Reading the Interface of a Minibinder

We begin with a 67-residue minibinder that lays its first and third helices against an anti-sigma factor antagonist from Amycolatopsis. None of these binders has been made or tested, so every structure and binding effect is a prediction.

The target sequence: MKISRQPHPALRLRTAWPAPHAVLITARGDLDTATAADLATLLSDRLWAAPERLVVDLSEVDFLGVAGVRVLLHAALQAEQKGTALLVVTGRSPFVRRALRVTGADQRVTVADRRPEPATA

The starting binder: PPPIFLTPREARESLLEAMPELRELARRGGTPEEAEAILRRYLSPRNPLYREHVDETIALWEDLRAA

Here is the predicted structure of the unmutated complex.
Amino acid sequence: MKISRQPHPALRLRTAWPAPHAVLITARGDLDTATAADLATLLSDRLWAAPERLVVDLSEVDFLGVAGVRVLLHAALQAEQKGTALLVVTGRSPFVRRALRVTGADQRVTVADRRPEPATA
Amino acid sequence: PPPIFLTPREARESLLEAMPELRELARRGGTPEEAEAILRRYLSPRNPLYREHVDETIALWEDLRAA
Repeated sequence: MKISRQPHPALRLRTAWPAPHAVLITARGDLDTATAADLATLLSDRLWAAPERLVVDLSEVDFLGVAGVRVLLHAALQAEQKGTALLVVTGRSPFVRRALRVTGADQRVTVADRRPEPATA
Repeated sequence: PPPIFLTPREARESLLEAMPELRELARRGGTPEEAEAILRRYLSPRNPLYREHVDETIALWEDLRAA
């Protein structure tokens, strides 16, 4: 057996429920043509339940391409229809921030550099 | 003219660089043909990934027009 370089790093998605009406999705890897559909399906499924809040954490995403930006824009429309507060977390990734800025998606989706603190009261 | 031998990641990055021009085209009501003409300046039609990546980018441009 030999180990060779992966030509396409897999997108890894995790879902957590940090509070009863809040959903957190964490993504790691690349959001591009080959992988964006996995995120789209997950977002659509979670938004169908109309949570109060949905956080999409992209802070460990290495690349956000056009396909990934489209997924976020469609999710923002669905969230608006469902009454869900959608937040995209970029962390300090300069590529994710730039992709959102150059496409103008940062004017249509609420973006922050960090996860919000959980509400305790 | 854009180079033919961009890697897949470089090709996708180059098309993101076209987005400011595409956003301006969307404001003035351009056509998909005009959008592709812009994108030809960022990715060579001879690149084997041209059709797939350009179609994706035109789809985003259409989403931006609709909003």

From binder helix 1, R9 and R12 rest on the target's F63, while L16 and M19 cover its V66, F95 and T103. From helix 3, L60 and L64 lie along the target's V66, V69 and L73, and D63 pairs with its R70. Each trial alters the best design so far, the parent sequence.

What does R12D do to binding? It brings a large predicted improvement and enters the parent sequence. Binder residue 12 stays on the target's F63 but gives up a salt bridge to its D32. Meanwhile, the binder's E56 leaves target T33 for A67 and a salt bridge with R70, so the benefit may come from a better seating of helix 3.

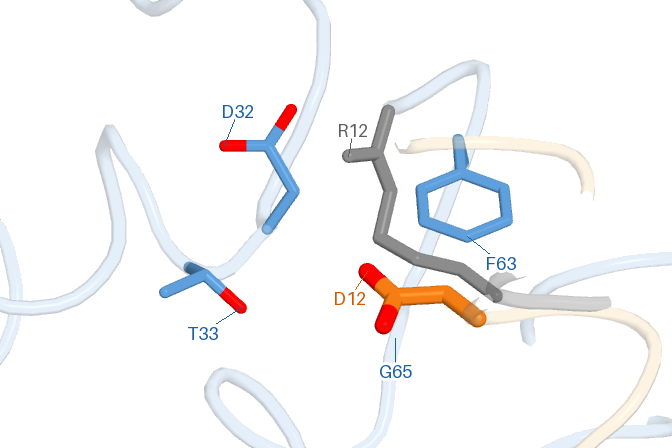
R12D, with the old side chain in gray, the new in orange, and target D32, T33, F63 and G65 in blue. In every panel, a dashed line is a polar contact in that particular model; the discussion ignores those that don't recur across predictions.

With E17D, would the binder hold on more firmly? No, the predicted hold is about the same, and the parent sequence stays. Either acid forms a salt bridge with the target's R98, so the shorter reach seems sufficient here.

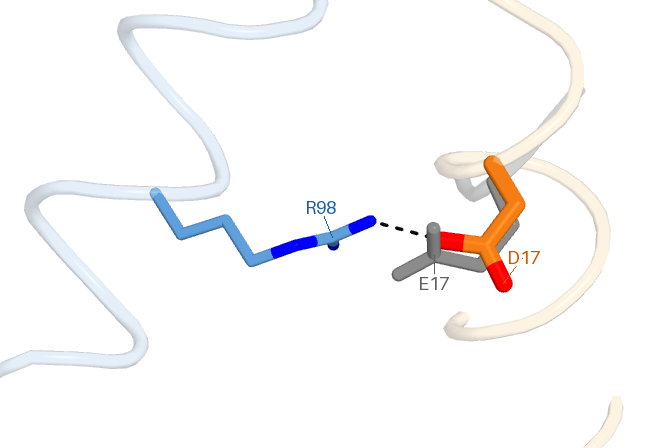
E17D beside target R98.

Is binding preserved with E56W? No, it is predicted to fall. Tryptophan lies against the target's T33, A67 and R70, but leaves V66 and cannot form the salt bridge to R70. Added surface apparently does not replace the charge.

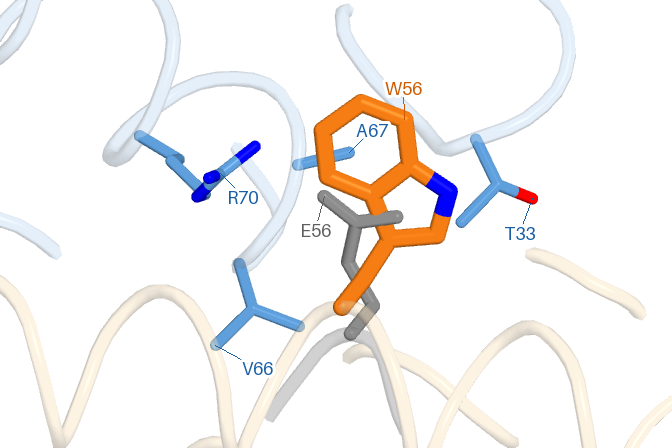
E56W among target T33, V66, A67 and R70.

Would a variant with M19W and A59E bind less well than the parent sequence? Yes, less well, by prediction. Tryptophan reaches target V102 as well as T103, and the new glutamate pairs with target R70. However, the binder's R23 and E56 both lose packing. Crowding is plausible, though we cannot assign it to either change.

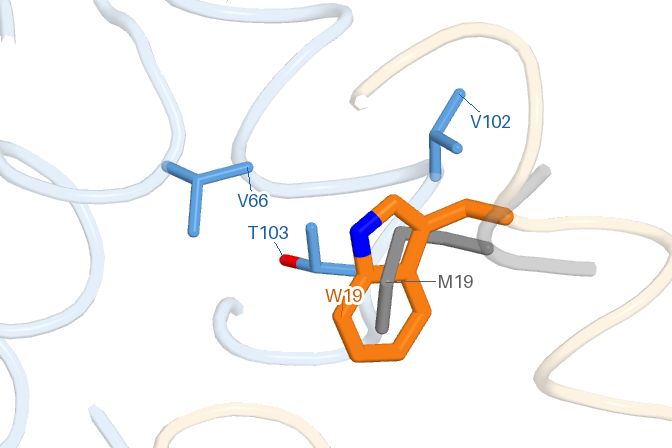
M19W near target V66, V102 and T103.

Are E17D, A59E and A67L tolerated together? Yes, with computed affinity about unchanged, and none is kept. The two acids pair with target R98 and R70 respectively, and leucine rests on target L77 and R108, where alanine only grazed R108. New contacts need not bring a gain.

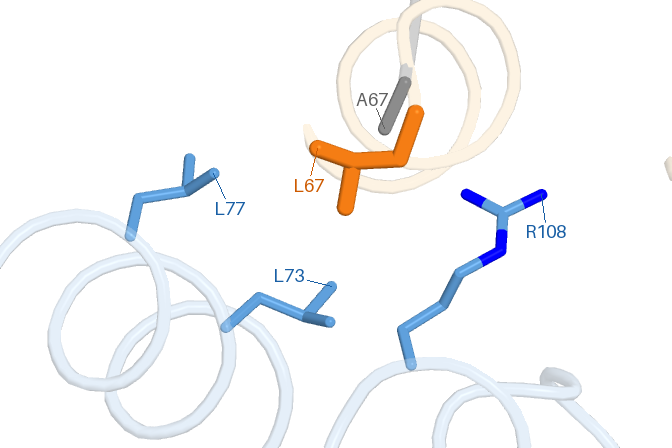
A67L near target L73, L77 and R108.

Could R23E, E52V and A59G weaken the interaction? Yes, they are expected to. The binder's R23 donates hydrogen bonds to the backbone of target R101 and V102, which glutamate cannot do. The smaller valine and glycine also largely withdraw from target T33 and R70, so any of these losses could matter.

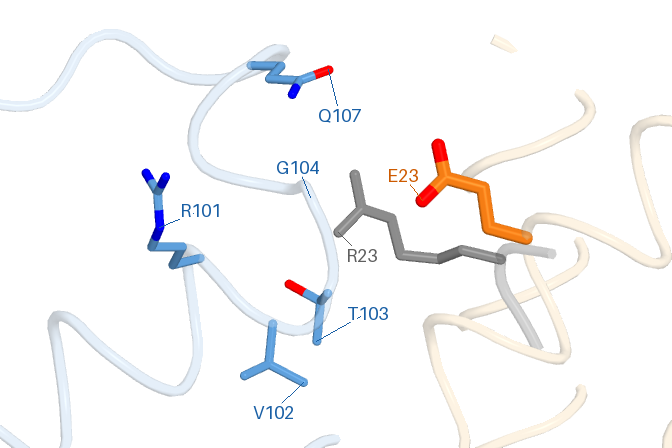
R23E beside target R101, V102 and T103.

What comes of R9W, E17A and P20Y? A large reduction in predicted binding. Tryptophan keeps target F63 and adds F95, but loses arginine's hydrogen bond to the D62 backbone. Alanine drops the salt bridge to target R98, while tyrosine settles on V102. The polar losses may outweigh the aromatic packing.

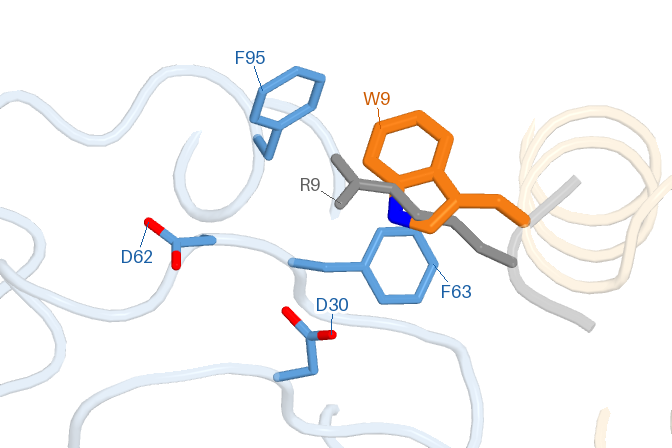
R9W among target D30, D62, F63 and F95.

Would L16M, L64D and A67S give a firmer grip? No, the modelled grip is far weaker. Methionine trades target F95 for a broader patch, and serine, like alanine, only brushes target R108. Aspartate loses leucine's packing on target L73, T103 and R108, and the backbone hydrogen bond to R108. A charge probably suits that largely nonpolar spot poorly, though its effect is not isolated.

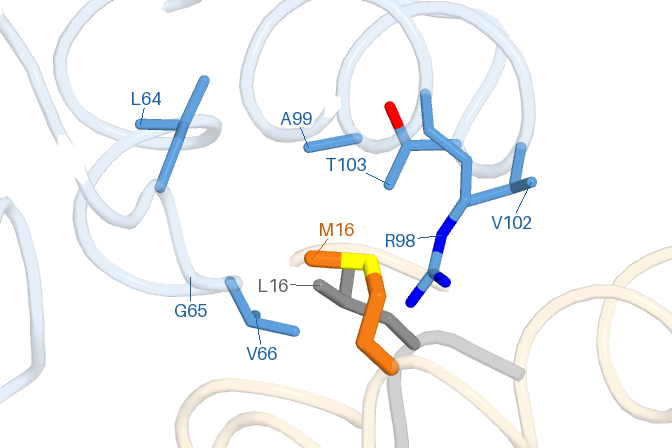
L16M among target G65, V66, A99, V102 and T103.

Does binding survive I4A, P8A and M19F? It survives and is predicted to improve, so all three join the parent sequence. Binder positions 4 and 8 make no lasting target contact before or after. Phenylalanine extends methionine's contact with target T103 to V102. The binder's D12, P20 and L64 also gain packing, though its L60 leaves target T103. The ring is a tempting explanation, but the alanines could contribute.

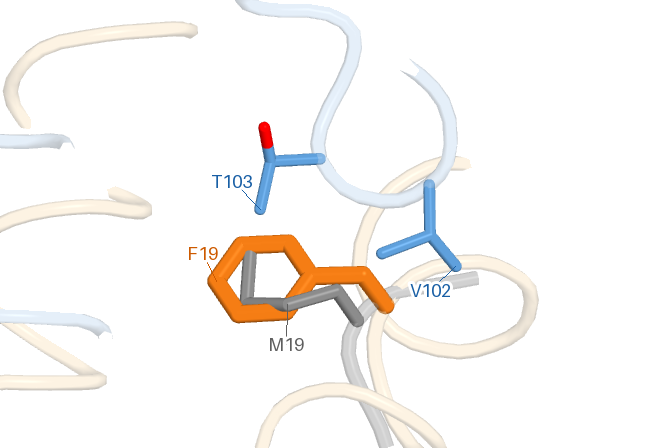
M19F beside target V102 and T103.

Would the A26G variant bind less well? No, about as well in the prediction, and alanine stays. Neither residue has a steady contact with the target, although the binder's L16 regains target F95.

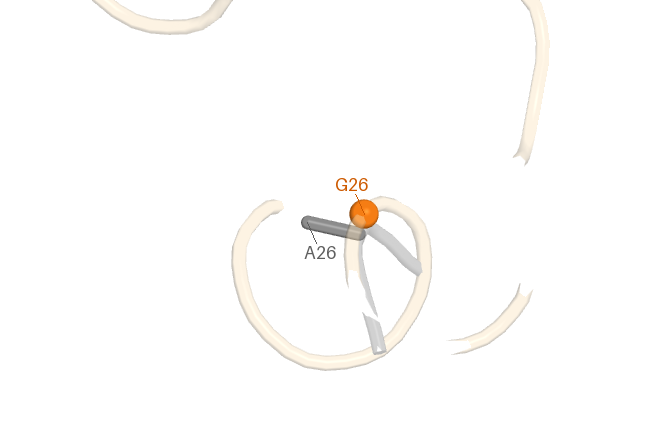
A26G, with no target residue near enough to draw.

Can the binder take R9K and L16F without losing affinity? No, predicted affinity drops sharply. In the parent sequence, R9 rests on target F63 and L16 on target V66. The variant cannot be placed reliably, so we have no new contacts to explain the loss.

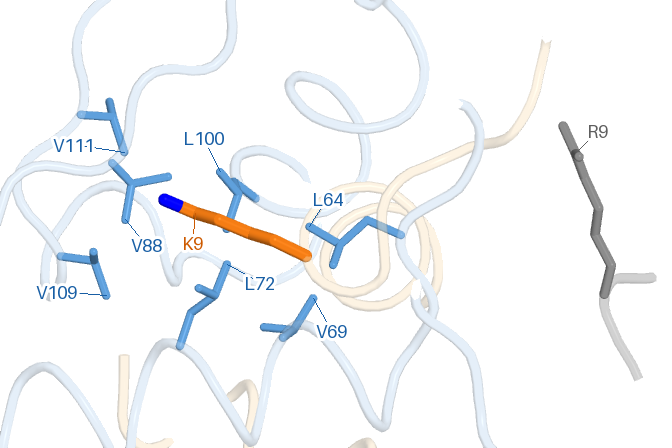
R9K overlaid on the earlier design's pose, with target residues including L64, V69 and L100.

Might L64F weaken the interaction? Yes, the computed weakening is large. The ring keeps leucine's contacts with target L73, T103 and A105 and adds packing on G104 and R108, while the binder's P20 comes away from target V102. Perhaps the extra bulk shifts the binder, but the contacts hardly explain so large an effect.

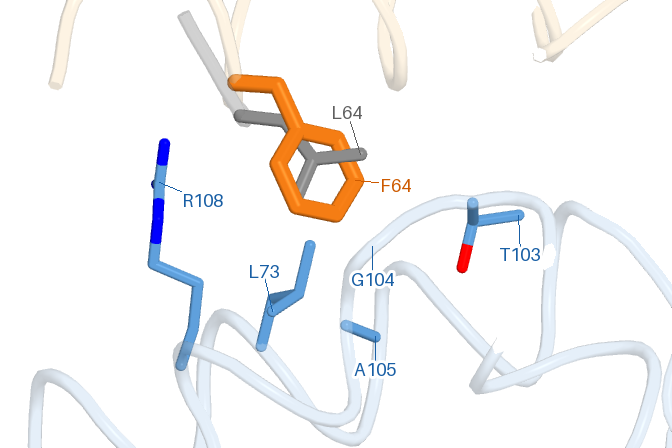
L64F among target L73, T103, A105 and R108.

What is the outcome of F5D, E17D and H53M? A steep fall in predicted binding. In the parent sequence, F5 has no steady partner on the target, E17 pairs with target R98, and H53 skims target T33. No trustworthy placement emerges for the variant, leaving the cause open.

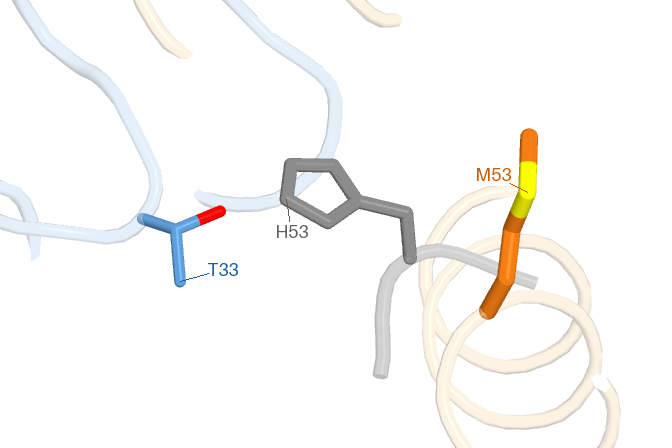
H53M overlaid on the earlier design's pose, near target T33.

If it carried L16T and L60K, would the binder hold more firmly? No, far less firmly, by prediction, and its position becomes uncertain. Both leucines cover target V66, and the binder's L60 also meets target V69 and R70. Polar or charged replacements plausibly spoil this hydrophobic patch.

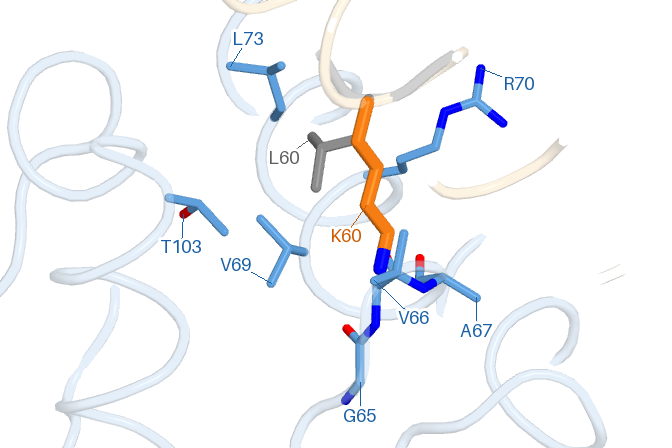
L60K overlaid on the earlier design's pose, near target V66, V69, R70 and L73.

Is binding maintained with R9F, E17A and E52L? No, the model has it reduced. Phenylalanine keeps target F63 and meets D30 and D32 without complementing their charge. Leucine stays on target T33, as glutamate did, and alanine forfeits the salt bridge to target R98. Poorer charge matching may be responsible.

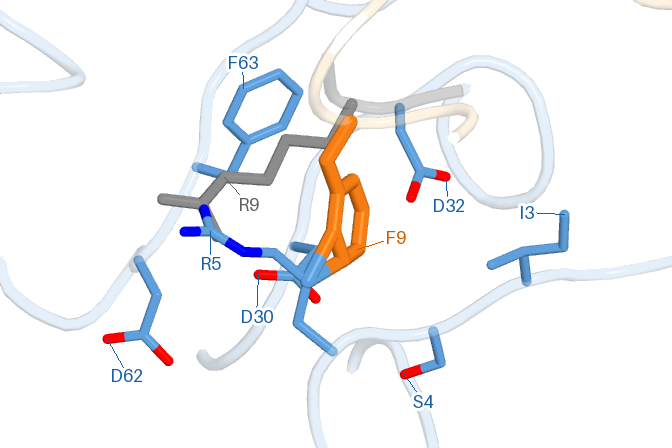
R9F near target D30, D32, D62 and F63.

Would a variant with E17L, E52Y and E56S bind less well than the parent sequence? Yes, it is predicted to bind far less well. Tyrosine keeps the contact with target T33, but the salt bridges to target R98 and R70 vanish, and the binder's A59 also leaves R70. Removing an acidic partner from each arginine is probably costly.

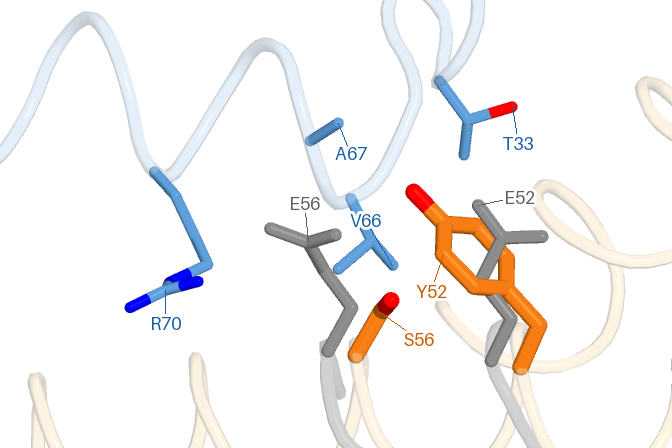
E56S and E52Y near target T33, V66, A67 and R70.

Are L16I, F19S and E56I tolerated? No, much computed affinity is lost. The binder's I16 still meets target V66, but serine gives up target T103, and I56 loses target R70. Reduced nonpolar cover and the missing salt bridge could both contribute.

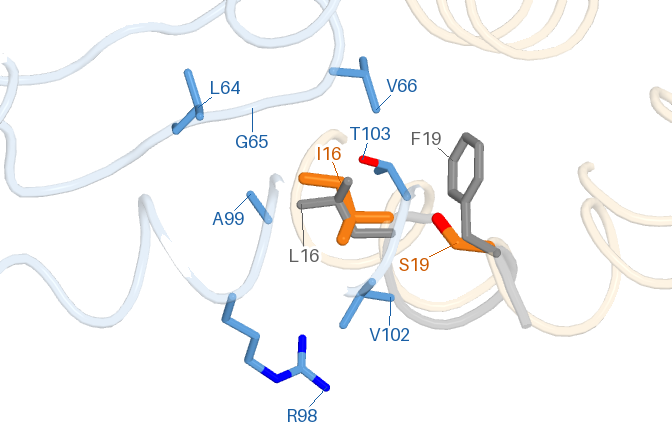
L16I and F19S near target G65, V66, V102 and T103.

Could L16F and E56V loosen the interaction? Yes, they are expected to loosen it greatly, and the variant has no dependable placement. Valine cannot reproduce glutamate's salt bridge with target R70, and phenylalanine may fit poorly where leucine meets target V66.

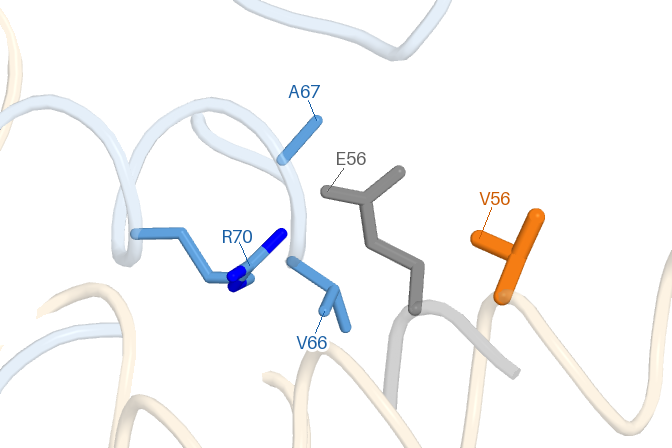
E56V overlaid on the earlier design's pose, near target V66, A67 and R70.

What do F5D and H53M do to binding? They improve it, by prediction, and both are kept. Binder residue 5 still has no steady target contact, and residue 53 still only skims target T33. Elsewhere, the binder's R9 gains a salt bridge to target D30 and its E52 leaves T33, suggesting an indirect effect. The same pair fares far worse alongside E17D, which alone looked harmless, and the contacts do not tell us why.

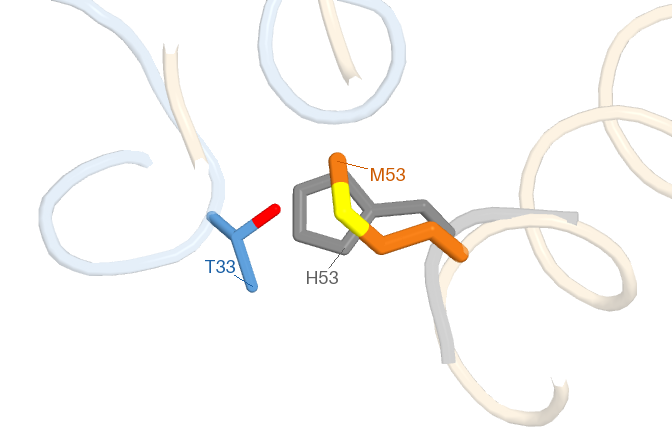
H53M beside target T33.

The best design overall carries I4A, F5D, P8A, R12D, M19F and H53M. Its interface is confidently modelled, and it is predicted to bind far better than the starting binder.

Its sequence: PPPADLTAREADESLLEAFPELRELARRGGTPEEAEAILRRYLSPRNPLYREMVDETIALWEDLRAA

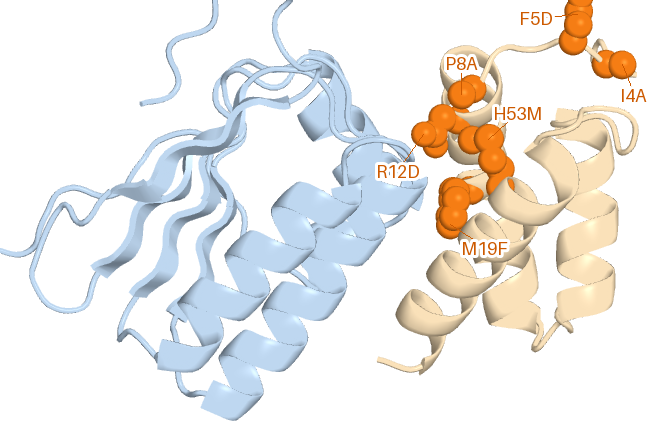
The final complex, with the target pale blue, the binder pale orange, and side chains that differ from the start as orange spheres.

So what does this target want? The predictions favor a nonpolar center, with binder leucines at 16, 60 and 64 and phenylalanine at 19 covering target V66, V69, L73, F95, V102 and T103. Around it, they favor complementary charges: the binder's E56 and D63 against target R70, its E17 against target R98, and its R9 against target D30. They also favor aspartate over arginine at binder position 12, where it ends up hydrogen-bonded to the backbone of target V66, and they retain the binder's R23 against the backbone of target R101 and V102.

The clearest things to avoid, on these predictions, are phenylalanine at binder position 64 and losing the acid at 56. Every variant that replaces the binder's L16, or puts a charge at its 60 or 64, also fares far worse, though always with other changes present. And a change that looks neutral alone deserves another check in each new combination.